Side-chain swaps in a minibinder against biotin carboxyl carrier protein

The target was the biotin carboxyl carrier protein of acetyl-CoA carboxylase, from Bacillota.

Target sequence: MLSLEEIKELVKVLEDSSLNKLELKYEDGKVLLEKTVTAINEPVVNTTVAPMAMPAKTGEQIVEITAPMVGTFYGAPDPKAEPFVKVGSKVTPNTVVCILEAMKLFSEIEAEVEGEITEILVKDGEFVEFGQPLFKVKTV

Starting binder sequence: SDVEEIIERFMERMRELQARLRAAGGDGRLRAAIYAEIRRENERFAREHPEEMEEYMRRARAAQ

Predicted starting complex, target first:
């Protein structure tokens, strides 16, 4: 069985031979397909091996709600109101979780996922960048 | 200047998207599409105009 150790070599062989099976034809752009990407960067990334794939995740997955735009984070609709969500809150895709404000443009940000908030990664008044994680959600 | 003009166009686009989002009301599918557009616009702006994006962020941060 542990052909697996051999599988490592198989992986190598695969790199070479896979080249051989299909690659030939379509790949003329090839590169794009397999290699390019894999070769260039991730190889090393492979070294990151640790997709740390949170091994712990069993029956639930953690996803992040990220900022769709830059701006100042506000967790409540106004300074004296209750926050839209807090750790433990259940959300649906249409649940507003915060407001981002930039240059007088205020946007309510919806969760876009269903689950339970497990962390709030930013504080009121904190400036966030496009794509910055704002919340962690445990999905079902 | 070019920087100012580029930022103004971006802000105008964002205002349009915000207005569409408001007009979408409770139509969840439409809202999701508009959010995707907002993300795409921000990604494009950052990619095509990185210096202007930095200036935009600097202004937004200073306006707090």
């Amino acid at each position: 069985m542990l052909s697996l150790e051999e599988i490592k070599e198989l992986v190598k062989v695969l790199e070479d031979s896979s080249l051989n099976k299909l690659e030939l034809k379509y790949e003329d752009g090839k590169v794009l397909l397999e290699k390019t990407v894999t070769a260039i960067n991730e190889p090393v990334v492979n070294t990151t091996v640790a997709p740390m794939a949170m091994p712990a995740k069993t029956g639930e997955q953690i996803v992040e709600i990220t900022a769709p735009m830059v701006g100042t984070f506000y967790g409540a609709p106004d300074p004296k109101a209750e926050p839209f969500v807090k750790v433990g809150s259940k959300v649906t895709p249409n649940t507003v979780v915060c407001i981002l404000e930039a240059m007088k443009l205020f946007s309510e940000i919806e969760a876009e996922v269903e689950g339970e908030i497990t962390e709030i990664l930013v504080k009121d008044g904190e400036f966030v960048e496009f794509g910055q994680p704002l919340f962690k959600v445990k999905t079902v | 200047s070019d920087v100012e003009e580029i930022i103004e166009r971006f802000m105008e686009r964002m205002r349009e998207l915000q207005a569409r989002l408001r007009a979408a009301g409770g139509d969840g599918r439409l809202r999701a599409a508009i959010y995707a557009e907002i993300r795409r616009e921000n990604e494009r702006f950052a990619r095509e105009h990185p210096e202007e994006m930095e200036e935009y962020m600097r202004r937004a941060r200073a306006a707090q």

All structures and binding outcomes here are predictions from modelled interfaces, and none was measured.

The first design swapped Tyr35Gln in the binder's second helix, and its engagement with the target likely intensified. Tyrosine had hydrogen-bonded to the backbone of target Glu108 and rested against Glu110 and Glu112. Glutamine instead bonded to the Glu110 backbone and to Glu112, and also reached target Pro68. A small, flexible amide probably found partners along this acidic stretch more easily than the rigid ring. This design became the baseline.

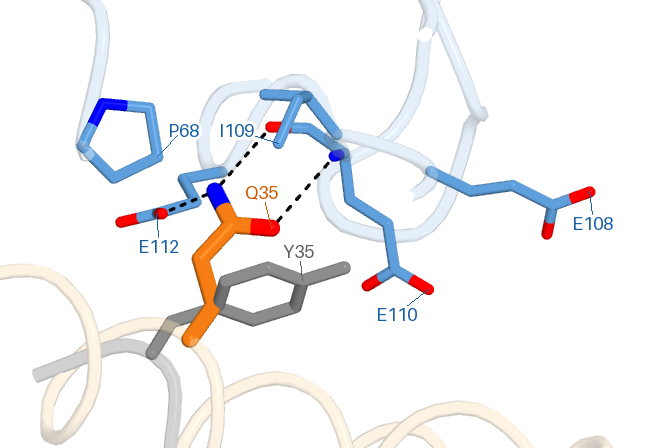
Tyr35Gln near target Pro68, Glu108, Glu110 and Glu112, with the old side chain gray, the new one orange and target residues blue. The close-ups each come from a single predicted structure, whose polar contacts are dashed; the discussion ignores those that don't recur across predictions.

Against that baseline, Asn42Asp in the second helix likely lost heavily on binding. Asparagine had hydrogen-bonded to the backbone of target Pro68 while lying against Met69 and Phe130. The variant could not be placed reliably, so its contacts were unknown. Aspartate has nearly the same shape, but it cannot donate a hydrogen bond to a backbone carbonyl, and its charge would plausibly be costly among nonpolar neighbours. Asn42 stayed.

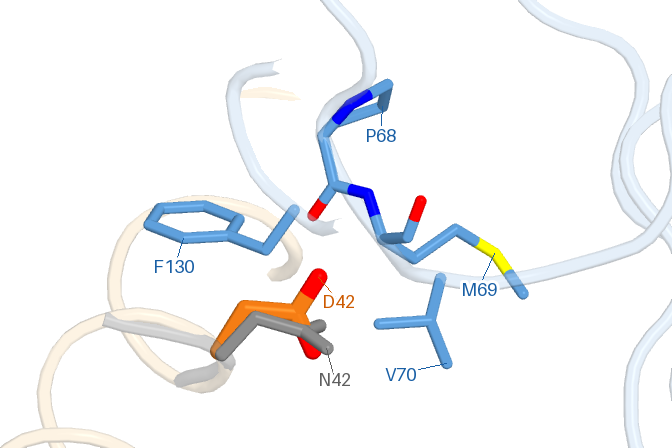
Asn42Asp laid onto the baseline pose, beside target Pro68, Met69 and Phe130.

For Met57Arg with Ala63Gly, both in the third helix, the predicted call was much worse. Methionine had covered target Val70, Phe127 and Glu129, whereas arginine offered only a salt bridge to Glu129. Glycine gave up alanine's faint touch on target Met103. Elsewhere, binder Gln35 lost its hydrogen bonds and binder Arg39 left target Phe130. Lost nonpolar cover or a helix loosened by glycine could have been responsible, and neither swap was kept.

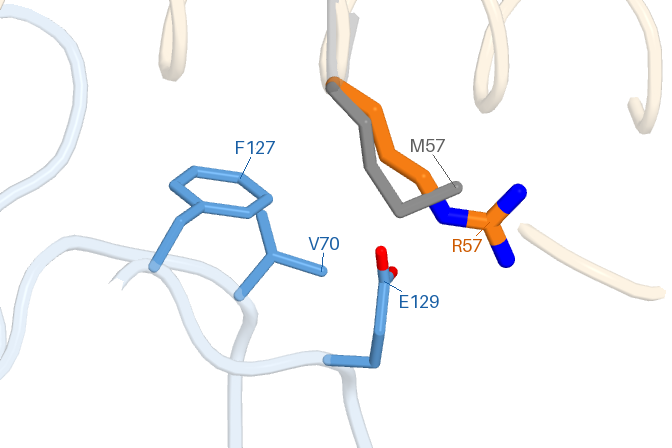
Met57Arg with target Val70, Phe127 and Glu129.

Grafting Ala60Pro onto the baseline greatly loosened its predicted grip. This third-helix alanine had nestled against target Met103 and Phe127, and the proline variant gave no trustworthy arrangement. Proline lacks the backbone hydrogen that a helix needs, so it may have distorted the helix just where it met the target. The alanine was retained.

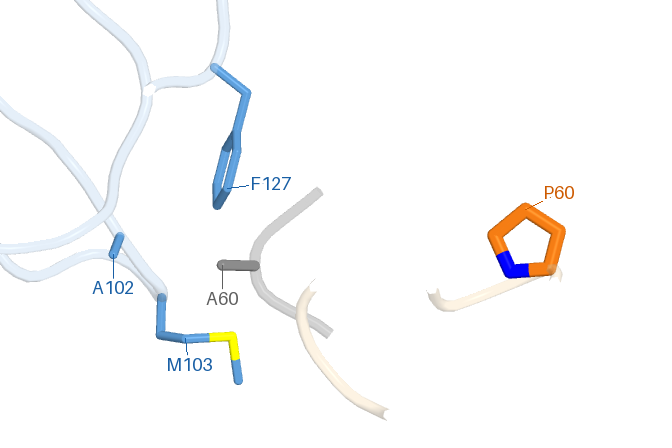
Ala60Pro laid onto the baseline pose, near target Ala102, Met103 and Phe127.

With Arg61Asn, one position along, engagement likely faded. Both side chains lay against target Phe127, although binder Gln18 lost contact with target Leu105. Arginine's longer chain may have covered the aromatic ring better, with a charge suited to nearby target Glu129, but the contacts offered no clear explanation. The baseline stood.

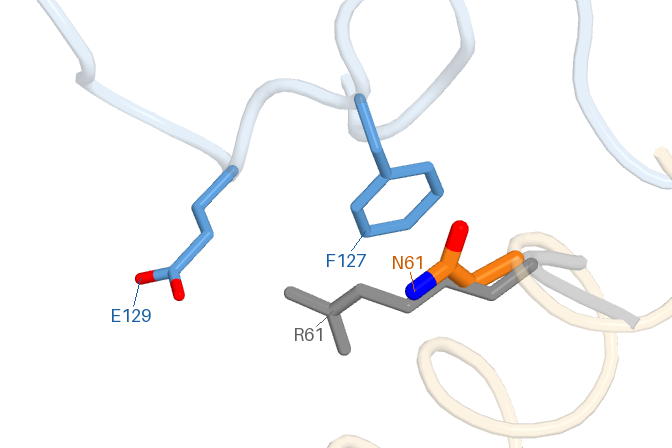
Arg61Asn beside target Phe127 and Glu129.

The next design paired Gln35Tyr with Asn42Thr in the second helix, and likely lost to the baseline by a wide margin. The restored tyrosine touched target Ile109 and Glu112 without glutamine's hydrogen bonds. Threonine kept the bond to the target's Pro68 backbone and lay against Pro68 and Phe130, but no longer met Met69. Binder Gln18 also left target Leu105. Undoing the earlier gain probably hurt, though threonine's share could not be separated. Both swaps were dropped.

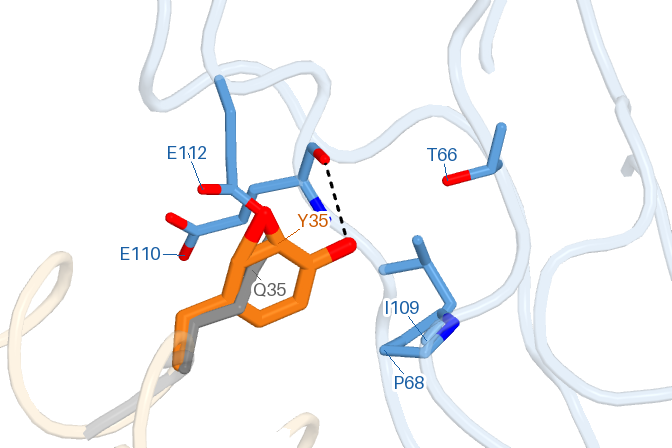
Gln35Tyr with the old binder laid onto the new pose, near target Pro68, Ile109, Glu110 and Glu112.

Gln18Arg, in the first helix, drew a predicted call of far worse. Glutamine had leaned on target Leu105 and hydrogen-bonded to Ser107. No dependable placement emerged with arginine, so I can only suggest that a longer, charged side chain fitted this spot poorly. Gln18 remained.

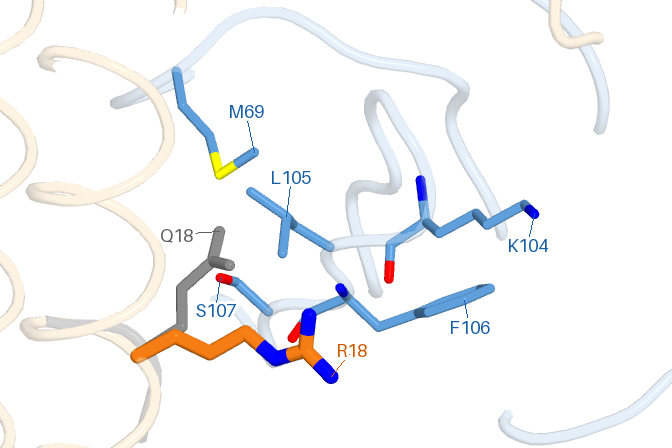
Gln18Arg laid onto the baseline pose, with target Met69, Leu105, Phe106 and Ser107.

Putting Gln64Arg at the binder's C-terminal tip loosened its modelled grip. Glutamine had rested against target Thr72, and arginine kept that contact while adding a hydrogen bond to it. The contacts therefore did not explain the loss, a reminder that an extra hydrogen bond need not improve a design. The swap was set aside.

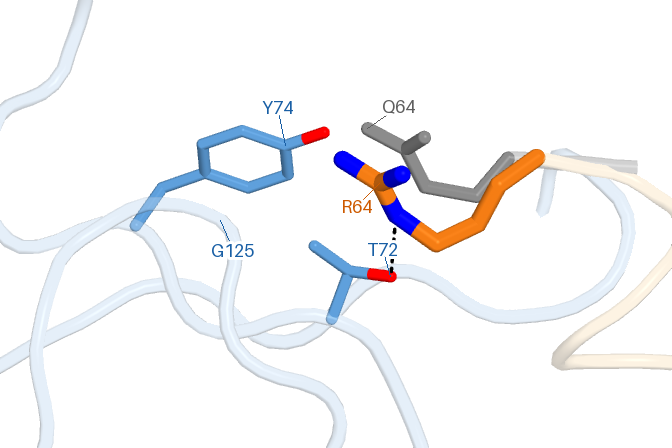
Gln64Arg near target Thr72, Tyr74 and Gly125.

The Tyr56Ile variant's engagement likely fell away sharply. From the third helix, tyrosine had spanned target Val70 and Met103, while the isoleucine variant's position on the target was uncertain. Isoleucine is hydrophobic too, but its short, branched shape probably could not replace the reach and flat face of the ring. Tyr56 was kept.

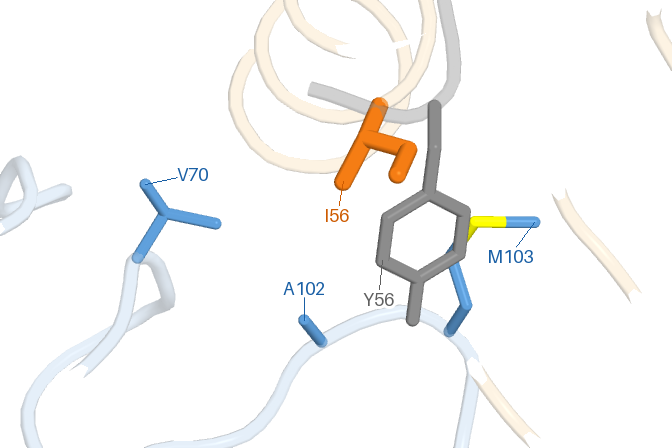
Tyr56Ile with target Val70, Ala102 and Met103.

Against the baseline, Ala32Arg plus Ala46Leu in the second helix likely won on binding. Ala32 had only grazed target Glu110, whereas arginine reached a target loop, lying against Pro93 and hydrogen-bonding to Asn94. Leucine brushed target Phe130, where alanine had made no lasting contact. Binder Arg39 lost its bond to the backbone of target Thr66. The added reach seemingly outweighed that loss, but neither swap was tested alone. Both joined Gln35 in the new baseline.

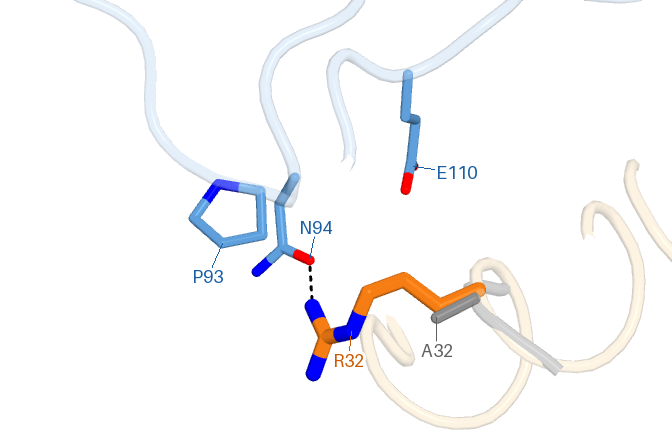
Ala32Arg beside target Pro93, Asn94 and Glu110.

For Gln18Phe with Asn42Thr, the predicted call was much worse. In this baseline, Gln18 had touched target Leu105 and Phe106 and bonded to the Phe106 backbone. Phenylalanine spread onto target Met69 and Ser107 as well, but could not make that bond. Threonine preserved the bond to the target's Pro68 backbone and the contacts with Met69 and Phe130. Meanwhile, binder Met14, Met53 and Ala60 lost touch with target Met69, Val70 and Ala102, respectively. The bulky ring may have disturbed the fit, or threonine may have suited the helix poorly. Neither was carried forward.

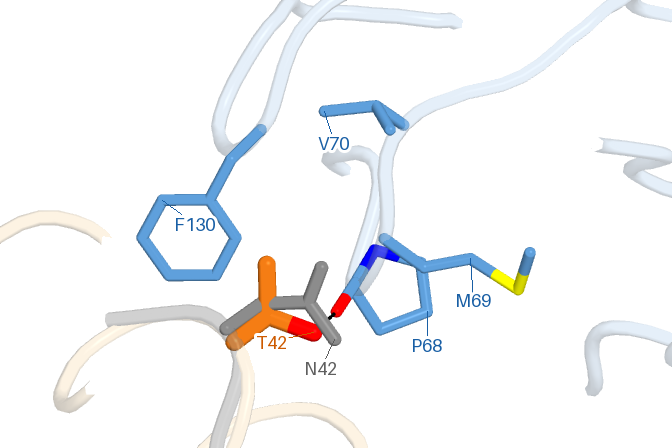
Asn42Thr with target Pro68, Met69 and Phe130.

Grafting on Met53Ile and Gln64Tyr greatly weakened the expected grip. Met53, in the third helix, had lain against target Val70, and Gln64 had hydrogen-bonded to target Thr72 and the Gly125 backbone. The variant could not be positioned with any certainty. Isoleucine's shorter reach and the loss of the terminal glutamine's amide were both plausible causes, and the baseline was unchanged.

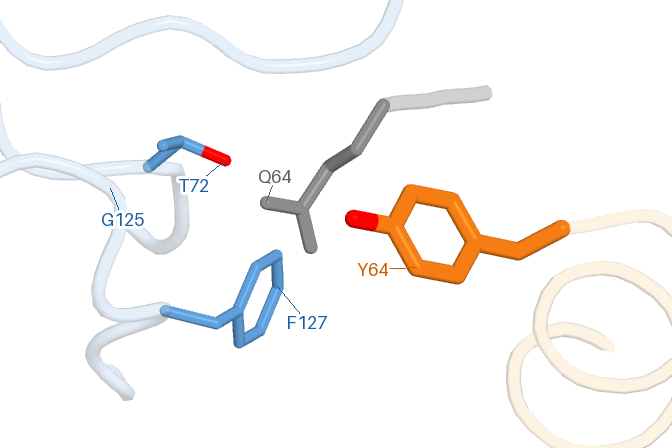
Gln64Tyr laid onto the baseline pose, near target Thr72, Gly125 and Phe127.

With Arg15Lys in the first helix and Arg61Glu in the third, engagement likely faded. Lysine kept the contact with target Leu105. Glutamate still met target Phe127, but lost the salt bridge that Arg61 made to target Glu129 in this baseline. Elsewhere, hydrogen bonds to the target backbone were gained or rearranged, while binder Met53 and Ala60 left target Val70 and Ala102. Repulsion from Glu129 was a reasonable suspect, especially as replacing Arg61 had hurt before, though lysine could have contributed. The pair was discarded.

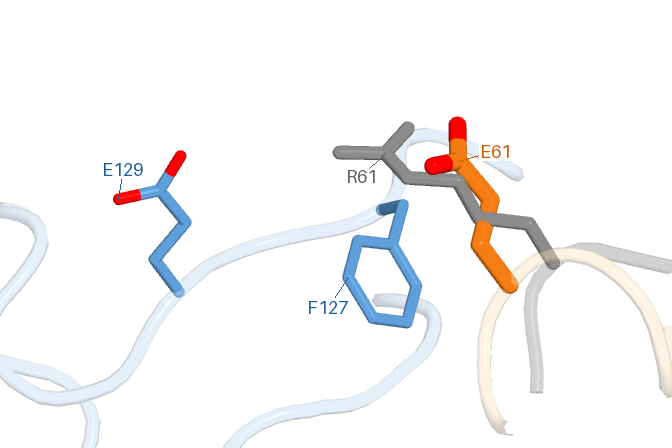
Arg61Glu beside target Phe127 and Glu129.

Met14Trp in the first helix with Ile38Gln in the second likely lost badly to the baseline. Methionine had touched target Met69, and tryptophan added Pro68, Leu105 and a hydrogen bond to Ser107. However, isoleucine had covered target Pro68 and Met69, and glutamine made no consistent contact. The binder shifted, rearranging the hydrogen bonds of its Gln35 and Arg39 and costing Gln18 its bond to target Phe106. Tryptophan may have acted as a wedge, while glutamine removed a useful nonpolar surface. Neither was adopted.

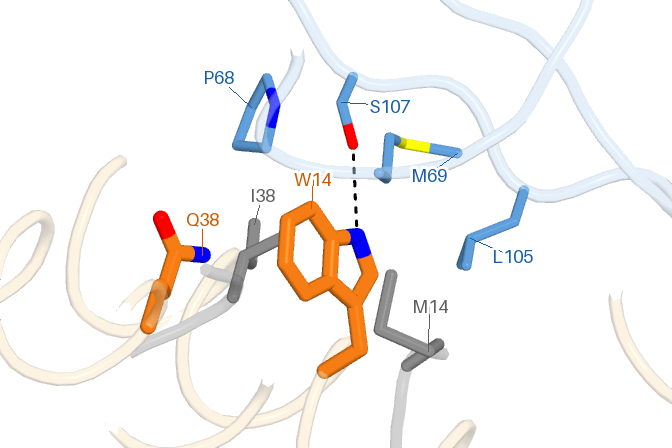
Met14Trp and Ile38Gln with target Pro68, Met69, Leu105 and Ser107.

Leu21Asp in the first helix with Arg39Val in the second received a predicted call of worse. Leucine had skimmed target Ser107 and Glu108, and aspartate held no contact. Valine stayed against target Pro68 and Phe130 but gave up arginine's hydrogen bond to Thr66 and salt bridge to Glu112. New contacts from binder Met11 and Met14 to target Leu105 apparently did not compensate. Both swaps made the binder more negative near an acidic surface, which probably hurt, and both were dropped.

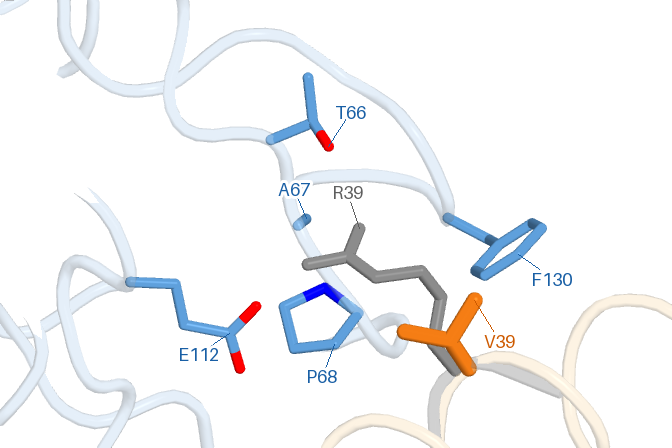
Arg39Val near target Thr66, Pro68, Glu112 and Phe130.

Adding Asp2Asn in the first helix and Gly25Arg in the following loop improved the baseline's predicted grip. Position 2 had no stable target contact before or after, and arginine only brushed target Glu108, which glycine had not reached. So little contact hardly explained the gain. Both swaps made the binder more positive, so longer-range attraction to the target's glutamates was one possibility. Both were kept.

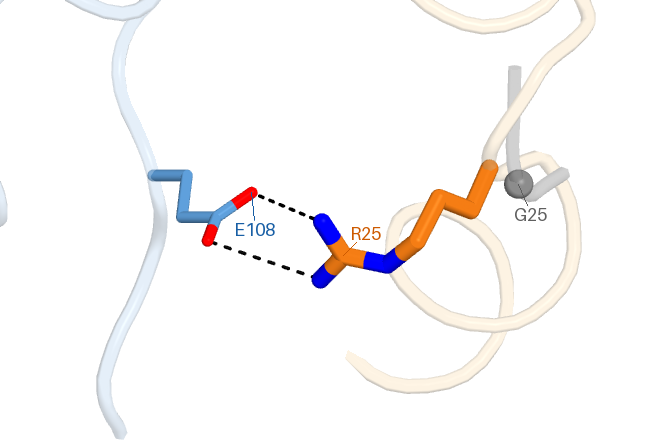
Gly25Arg with the old binder laid onto the new pose, near target Glu108.

That design was the best overall, carrying Asp2Asn, Gly25Arg, Ala32Arg, Tyr35Gln and Ala46Leu. It was predicted to bind far better than the start, and its interface was modelled with confidence.

Final binder sequence: SNVEEIIERFMERMRELQARLRAARGDGRLRRAIQAEIRRENERFLREHPEEMEEYMRRARAAQ

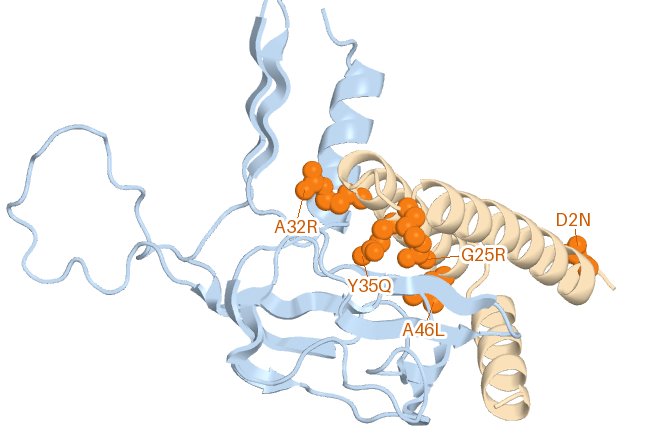
The final complex, with the target pale blue, the binder pale orange and side chains that differ from the start as orange spheres.

For this target, the predictions favored nonpolar cover over Pro68, Met69, Val70, Met103 and Phe127, supplied by binder Met11, Met14, Ile38, Met53, Met57, the aromatic Tyr56 and the small Ala60. Around that core they favored neutral amides on the binder: Asn42 for the target's Pro68 backbone, Gln18 for Ser107, and Gln35 for Glu112 and the Glu110 backbone. Binder Arg31, Arg39 and Arg61 paired with the target's glutamates, and designs that added arginine at the rim, at positions 25 and 32, fared better, though each came with a second swap.

The predictions argued against proline at binder position 60, aspartate at 42, arginine at 18 or 64, isoleucine at 56 and giving up Arg61. Less certainly, because the evidence came from paired swaps, they also argued against bulky rings at 14 and 18, polar replacements at 38 and 57, and added negative charge facing the target's glutamates.